Target, human FRMD4A (FERM domain-containing protein 4A): RRCQVHLLDDRKLELLVQPKLLAKELLDLVASHFNLKEKEYFGIAFTDETGHLNWLQLDRRVLEHDFPKKSGPVVLYFCVRFYIESISYLKDNATIELFFLNAKSCIYKELIDVDSEVVFELASYILQEAKGDFSSNEVVRSDLKKLPALPTQALKEHPSLAYCEDRVIEHYKKLNGQTRGQAIVNYMSIVESLPTYGVHYYAVKDKQGIPWWLGLSYKGIFQYDYHDKVKPRKIFQWRQLENLYFREKKFSVEVHDPRRASVTRRTFGHSGIAVHTWYACPALIKSIWAMAISQHQFYLDRK

Starting nanobody: DVQLVESGGGLVQPGGSLRLSCAASGFTFSSYAVGWFRQAPGKEREFIGAISGSGGSTYYAVSEKGRFTISRDNSKNTLYLQMNSLRPEDTAVYYCAKSEYDIVYKVGGKTYYFDYWGQGTLVTVSS

Modelled complex:
């Protein structure tokens, strides 16, 4: 079957995937392209028939996944699957570079909530990394047209492109003498501090039909008001979880809650367990379940 | 209506083996995780283990390592518990239970969410 793997460096890998090829073998092939050793942070994703993002399971054959029934190549994405609190924990420059490319893509595509002035500062680090020190206003304006540095939403919040460019220039002038490596570290330090960085969001409903965002990350499981992806209403740390369940349209977690010190007839064990349940279509619930298990396993492996 | 009927209990000598069965009806058996519990006289009901709807994943309580095996046959709507090397402290009423979920991922702790229970079958281990 023809497959097209979108890479983080704007390139695409075109290949014929044989029926026996394992997803792990495909990941190894893509990783070798980048001389990437720290493969555990990355995965290969696809959009399913319902429009939701899913990840290839490394122990399964690529062609056994439920791809959309469309003519043409199967479209796959190589991207960061497991985030960490800081790139300082990464051992290899190849890994850091890929995290940087991933973060730039997320900011440009407006997948991370970020204030305009922070976007302008981030753009200055993109310029320092790509072009070195500031030389002139005219060169910067030309470079900003060529680089995916300024997402559309940030531009719309201001009276002109020239205003935004001037703000970027003001930040950029302060960076004289920074190396490419230092610019990458400074860029990532800002992005890693943003509340929406590293969170996989899913639109769910409670038992009453009220919509919420459910966020899954290396920190745990987060519940957000539907209008606010930034400030979680509830946080379920991985260490607090007893069990995870799913069935058709529901996903549930059991957590320790010392304020709930009663024993129920339907539970077997000690008191203090609370259950939280969310609803979505079966395809999305499976995606939430798969991500929750994989994030929990990643949490255990890092301990 | 959901029904779970345990069978195969009885008197067995220490060191012996026994296989319990649980016949399920009134629901799509293969769609739900099922498990075994037991309750010794004067004690709380104790989790033994669970198996996913497909049978591909099993989970056992730490106390039952290596002696008990849970299996299911979805073509016969039957859950099994194979018990080996039985001890007098295994004397209990054994219950089959149905979860409202098809997979139970055990992160930690002792609390399990099951919505239907059988009437139980008595196992007595005595010389």
């Amino acid at each position: 079957r023809r497959c097209q793997v979108h890479l983080l460096d704007d390139r695409k890998l075109e290949l014929l995937v044989q029926p026996k090829l394992l997803a792990k073998e495909l990941l190894d092939l893509v990783a070798s392209h980048f001389n990437l050793k720290e493969k555990e942070y990355f995965g290969i994703a696809f959009t399913d028939e319902t429009g939701h993002l899913n990840w290839l399971q490394l122990d399964r054959r690529v062609l056994e996944h439920d791809f959309p029934k469309k003519s043409g190549p199967v479209v796959l994405y190589f991207c960061v699957r497991f985030y960490i609190e800081s790139i300082s924990y990464l051992k290899d420059n190849a890994t850091i570079e890929l995290f940087f490319l991933n973060a730039k893509s997320c900011i440009y595509k407006e997948l991370i909530d970020v204030d305009s002035e922070v976007v302008f500062e981030l753009a200055s680090y993109i310029l320092q990394e790509a072009k070195g020190d500031f030389s002139s206003n005219e060169v910067v304006r030309s470079d900003l047209k060529k680089l995916p540095a300024l997402p559309t939403q940030a531009l719309k919040e201001h009276p002109s492109l020239a205003y935004c460019e001037d703000r970027v220039i003001e930040h950029y002038k302060k960076l004289n003498g920074q190396t490419r490596g230092q610019a990458i570290v400074n860029y990532m330090s800002i992005v890693e501090s943003l509340p929406t960085y590293g969170v996989h969001y899913y639109a769910v409903k409670d038992k009453q039909g009220i919509p919420w965002w459910l966020g899954l990350s290396y920190k745990g499981i987060f519940q957000y008001d539907y209008h606010d992806k930034v400030k979680p209403r509830k946080i379920f740390q991985w260490r607090q979880l007893e069990n995870l369940y799913f069935r058709e349209k529901k996903f549930s977690v059991e957590v320790h809650d010392p304020r709930r010190a009663s024993v129920t007839r339907r539970t077997f064990g000690h008191s203090g367990i609370a259950v939280h349940t969310w609803y979505a279509c079966p395809a999305l619930i499976k995606s939430i379940w798969a991500m929750a298990i994989s994030q929990h396993q990643f949490y255990l492996d890092r301990k | 209506d959901v029904q779970l009927v345990e069978s195969g209990g009885g008197l067995v000598q220490p060191g012996g083996s026994l296989r319990l069965s649980c016949a399920a009806s009134g629901f799509t058996f293969s769609s739900y995780a099922v498990g075994w519990f037991r309750q010794a006289p004067g004690k709380e009901r104790e989790f033994i283990g669970a198996i996913s709807g497909s049978g591909g994943s099993t989970y056992y309580a730490v106390s039952e390592k290596g002696r008990f095996t849970i299996s299911r046959d979805n073509s016969k709507n039957t859950l099994y518990l194979q018990m080996n090397s039985l001890r007098p402290e295994d004397t209990a009423v054994y219950y089959c239970a149905k979860s409202e979920y098809d997979i139970v991922y055990k992160v930690g702790g002792k609390t399990y969410y099951f919505d239907y229970w059988g009437q139980g079958t008595l196992v007595t281990v005595s010389s």

The site includes the target's strand from Glu242 to Arg247 and its helical residues Trp289, Ile293 and His296. Residues belong to the binder unless marked as the target's, and numbering is sequential, not an antibody scheme. All structures and binding effects are computed, not measured.

The starting nanobody, the first parent sequence, has no reliable docking position. Does the CDR3 swap p.Gly109Ser make a stronger binder?

Prediction: No, it fares just as poorly. The mutant also fails to settle on the target and is dropped.

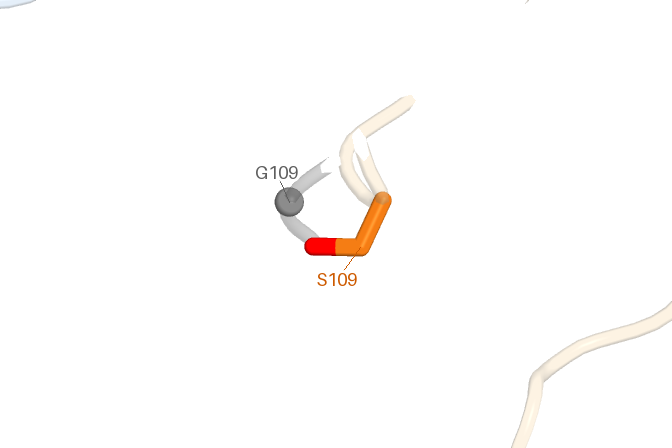
The p.Gly109Ser swap, with old side chains gray, new ones orange and target residues, where drawn, blue. Only one of the repeated predictions is pictured each time, with dashes for its possible hydrogen bonds; some don't hold up in repeat predictions, and the text doesn't count them.

Compare the parent sequence with a mutant carrying p.Tyr112Leu and p.Tyr116Val, at CDR3 positions without defined contacts: which binds more tightly?

Prediction: The mutant, by far, and both swaps carry forward. Leu112 rests against target Asn243 and Tyr245, while Val116 makes no lasting contact. The smaller leucine may fit the strand better than tyrosine, though neither swap is tested alone.

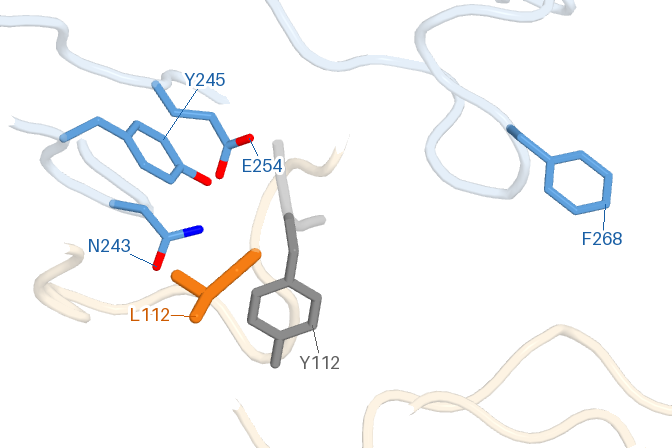
The p.Tyr112Leu swap with target Asn243, Tyr245, Glu254 and Phe268.

Asp102 pairs its backbone with target Phe246, as residues 107 to 109 do with target Glu242; Val107 also touches target Leu241 and Leu244. Where does a mutant with p.Asp102Leu, p.Val107Asn, p.Gly108Tyr and p.Gly109Asn stand?

Prediction: Far behind the parent sequence, with no dependable docking position. Losing two flexible glycines and a nonpolar contact may disrupt the loop's pairing with the strand.

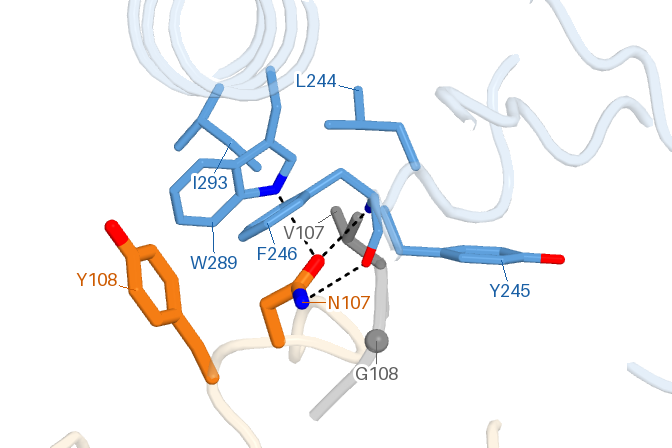
The p.Val107Asn and p.Gly108Tyr swaps with target Leu244, Tyr245 and Phe246.

Val104 and Leu112 both touch target Tyr245, while Phe114 has no regular partner. Does a mutant with p.Val104Thr, p.Leu112Tyr and p.Phe114Met retain less affinity?

Prediction: Yes, far less, and it no longer docks reliably. Restored bulk at 112 or added polarity at 104 may spoil packing around target Tyr245.

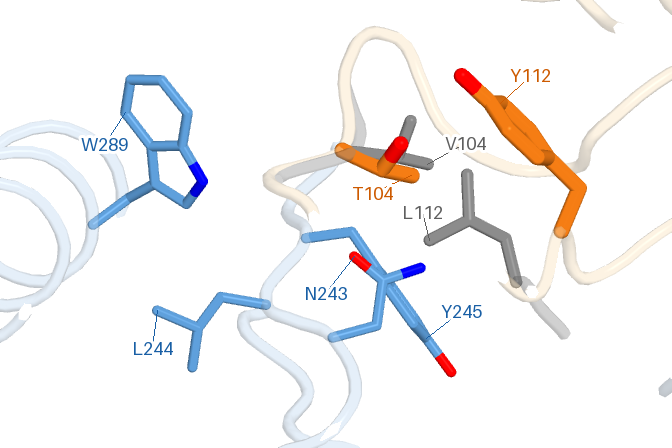
The p.Leu112Tyr and p.Val104Thr swaps with target Asn243, Leu244 and Tyr245.

Glu100 grazes target Arg247 and Lys250, Tyr101 lies against target Tyr245 and Phe246, and Tyr105 reaches target Trp289, Ile293 and His296. Do p.Glu100Trp, p.Tyr101Asp and p.Tyr105Met make a stronger binder?

Prediction: No, a far weaker one, without a settled position. Removing two well-packed aromatic rings is a plausible cause.

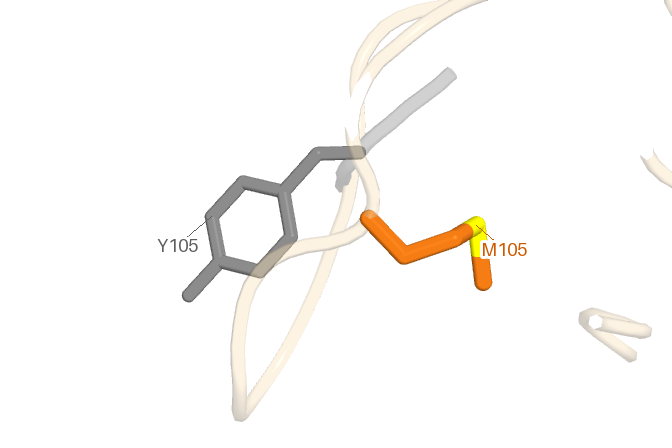
The p.Tyr105Met swap.

Val104 touches target Tyr245, and Val107 meets target residues 241 to 244 and His296; Ala33 in CDR1, Lys110 and Phe114 lack stable contacts. Which binds more tightly, the parent sequence or a mutant with p.Ala33Ile, p.Val104Leu, p.Val107Ile, p.Lys110Arg and p.Phe114Met?

Prediction: The mutant, which becomes the parent sequence. Ile107 reaches target Trp238, Leu104 adds target Asn243, and Arg110 forms a salt bridge with target Glu242 and touches target His256. Met114 only brushes target His270, and Ile33 finds no partner. Fuller packing and the charge pair may outweigh two hydrogen bonds lost elsewhere, but no single swap can be credited.

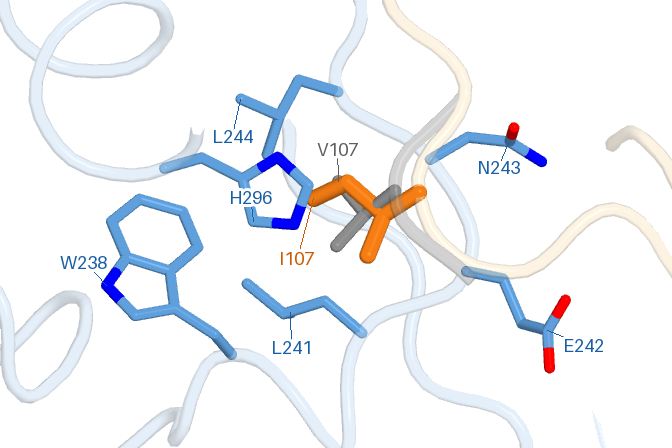
The p.Val107Ile swap with target Trp238, Leu241, Leu244 and His296.

Leu104 touches target Asn243 and Tyr245, and Thr111 contacts target Asn243 and Ile273. Where does a mutant with p.Leu104Ile and p.Thr111Phe stand?

Prediction: Level with the parent sequence, which stays. Ile104 keeps the same partners, Phe111 adds packing against target Glu242, and the loop gains backbone hydrogen bonds, all without evident benefit.

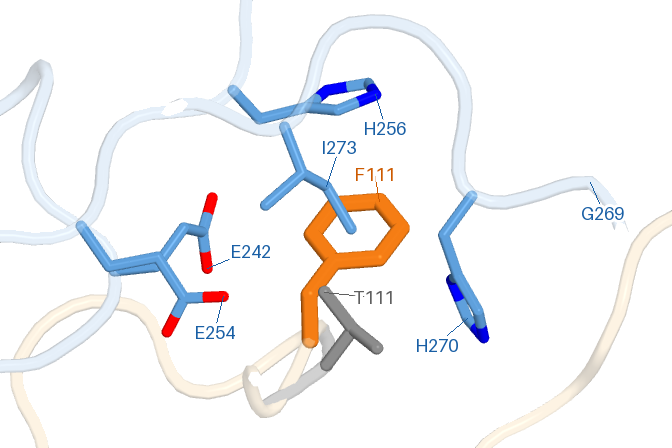
The p.Thr111Phe swap with target Glu242, His256 and Ile273.

Tyr105 sits among target Leu244, Trp289, Ile293 and His296, hydrogen-bonding to that histidine. Does the p.Tyr105Phe mutant retain less affinity?

Prediction: Yes, it retains less. The ring keeps its packing, but the bond to target His296 disappears, suggesting that the hydroxyl matters. Arg110 also loses its salt bridge, and new framework contacts with target Arg266 and Phe268 do not compensate.

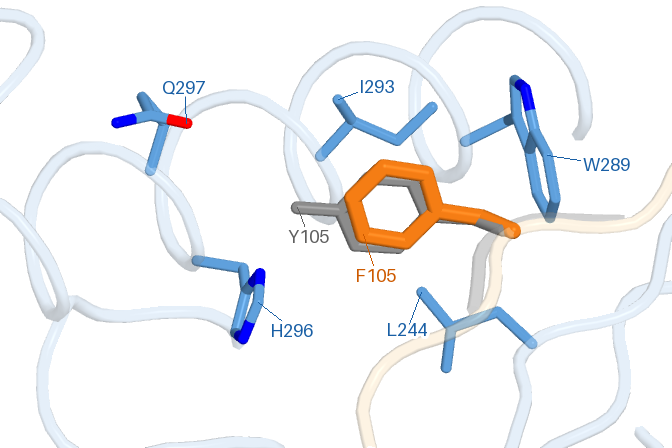
The p.Tyr105Phe swap with target Leu244, Trp289, Ile293 and His296.

Ser31 in CDR1 hydrogen-bonds to target Arg247, and Ile103 lies against target Phe246 and Trp289. Do p.Ser31Asp and p.Ile103Tyr make a stronger binder?

Prediction: Yes, stronger, and both join the parent sequence. Asp31 adds a salt bridge to target Arg247, while Tyr103 keeps isoleucine's partners. Charge pairing and a broad ring against two aromatic neighbours could both help.

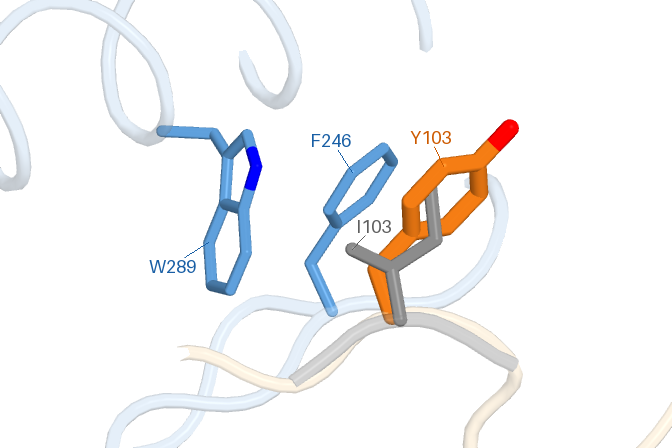
The p.Ile103Tyr swap with target Phe246 and Trp289.

Leu104 touches target Asn243 and Tyr245, Lys106 skims target Glu242 and Asn243, and Gly109 hydrogen-bonds to that glutamate. Compare the parent sequence with a mutant carrying p.Leu104Ile, p.Lys106Leu and p.Gly109Ser: which binds more tightly?

Prediction: Neither; they look equivalent, so the parent sequence stays. All three positions keep their contacts, although Arg110 slips off target His256.

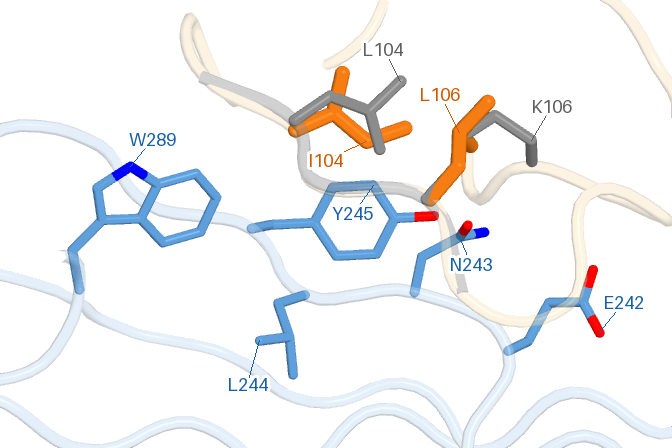
The p.Leu104Ile and p.Lys106Leu swaps with target Glu242, Asn243 and Tyr245.

Tyr103 rests on target Phe246 and Trp289, and Gly108 pairs its backbone with target Glu242. Where does a mutant with p.Tyr103Ile and p.Gly108Tyr stand?

Prediction: Far behind the parent sequence. Both positions keep their partners and Tyr108 adds target Arg239, but Tyr101, Asp102 and Leu104 each lose a strand contact. Less ring surface at 103 or more bulk at 108 may shift the loop.

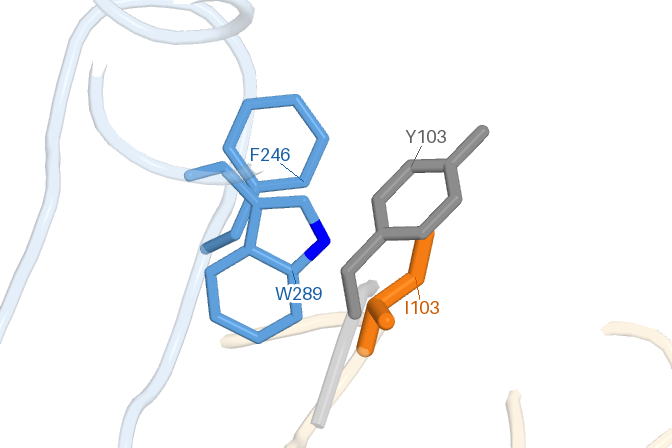
The p.Tyr103Ile swap with target Phe246 and Trp289.

Leu104 meets target Asn243 and Tyr245, and Gly109 bonds to target Glu242. Does a mutant with only p.Leu104Ile and p.Gly109Ser retain less affinity?

Prediction: Yes, less. Both positions keep their contacts, while Tyr113 loses a hydrogen bond to target Glu254. The contacts do not clearly explain why this pair fares better alongside p.Lys106Leu.

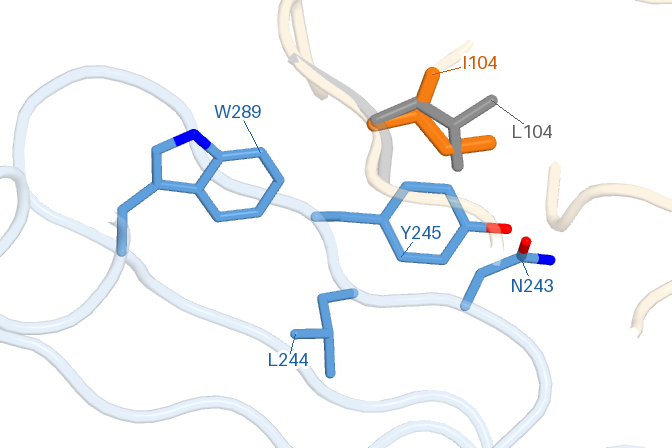
The p.Leu104Ile swap with target Asn243, Leu244 and Tyr245.

Lys98 has no stable partner, Tyr103 touches target Phe246 and Trp289, and Leu104 touches target Asn243 and Tyr245. Do p.Lys98Arg, p.Tyr103Ile and p.Leu104Ile make a stronger binder?

Prediction: No, a far weaker one, though contacts at these positions are unchanged. Both mutants that remove Tyr103 fall sharply, which suggests its ring matters, but neither isolates that swap.

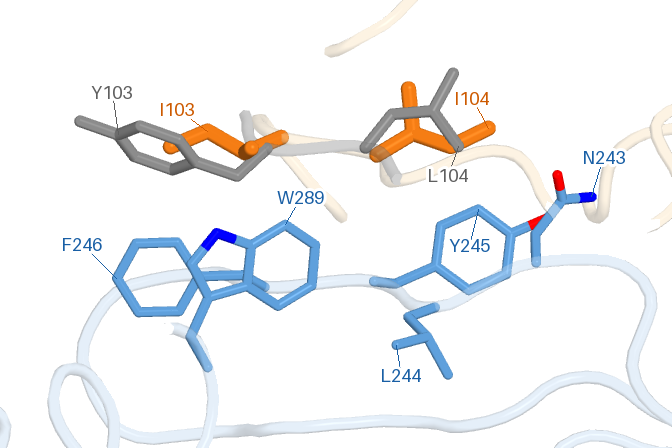
The p.Tyr103Ile and p.Leu104Ile swaps with target Asn243, Tyr245, Phe246 and Trp289.

Tyr113 lies against target Tyr245 and Val275 and makes backbone hydrogen bonds to target Tyr245 and Glu254. Which binds more tightly, the p.Tyr113Ile mutant or the parent sequence?

Prediction: Probably the parent sequence. Ile113 keeps the packing and also touches target Glu254 and Arg266, but loses the hydrogen bond to that glutamate. Asp31 loses its salt bridge too, so the ring may help seat the binder.

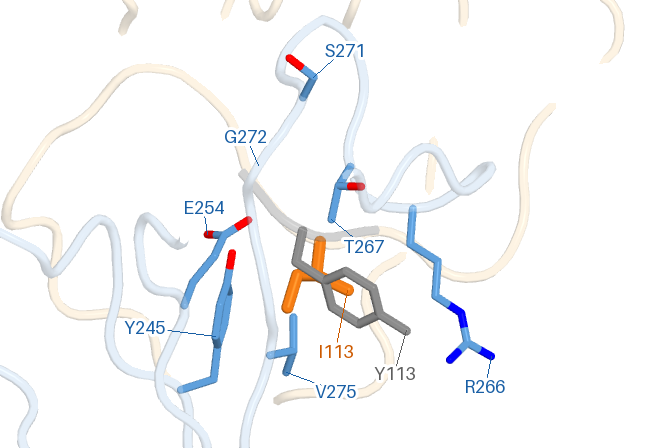
The p.Tyr113Ile swap with target Tyr245, Glu254, Arg266 and Val275.

The best design overall: DVQLVESGGGLVQPGGSLRLSCAASGFTFSDYIVGWFRQAPGKEREFIGAISGSGGSTYYAVSEKGRFTISRDNSKNTLYLQMNSLRPEDTAVYYCAKSEYDYLYKIGGRTLYMDVWGQGTLVTVSS

It carries p.Ser31Asp, p.Ala33Ile, p.Ile103Tyr, p.Val104Leu, p.Val107Ile, p.Lys110Arg, p.Tyr112Leu, p.Phe114Met and p.Tyr116Val. It is predicted to bind far better than the start, with moderate confidence in the interface.

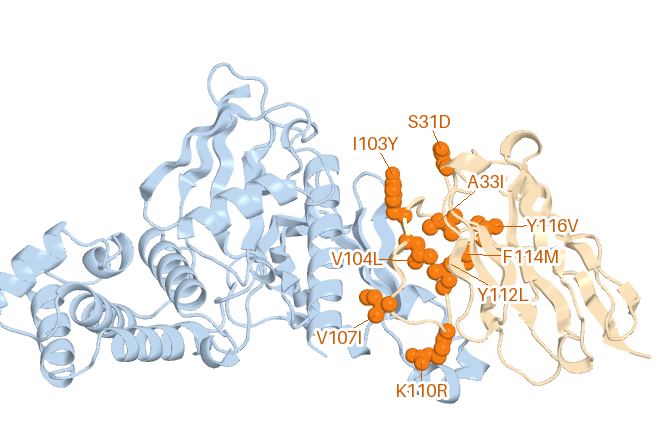
The final complex, target pale blue and binder pale orange, with changed side chains as orange spheres.

The predictions favor a CDR3 that pairs its backbone with target Glu242, Leu244 and Phe246. They favor tyrosines at 101, 103, 105 and probably 113, with the clearest evidence for Tyr105 and its hydroxyl near target His296. Aliphatic side chains appear to suit the remaining packing: leucines at 104 and 112 against target Tyr245, and isoleucine at 107 toward target Trp238. Complementary charges flank these contacts, with Asp31 and Asp102 facing target Arg247, Glu100 facing target Lys250 and Arg110 facing target Glu242.

Mostly on the evidence of combined swaps, the predictions argue against removing those tyrosines, making 104 or 107 polar, or placing bulky rings at 108 or 112.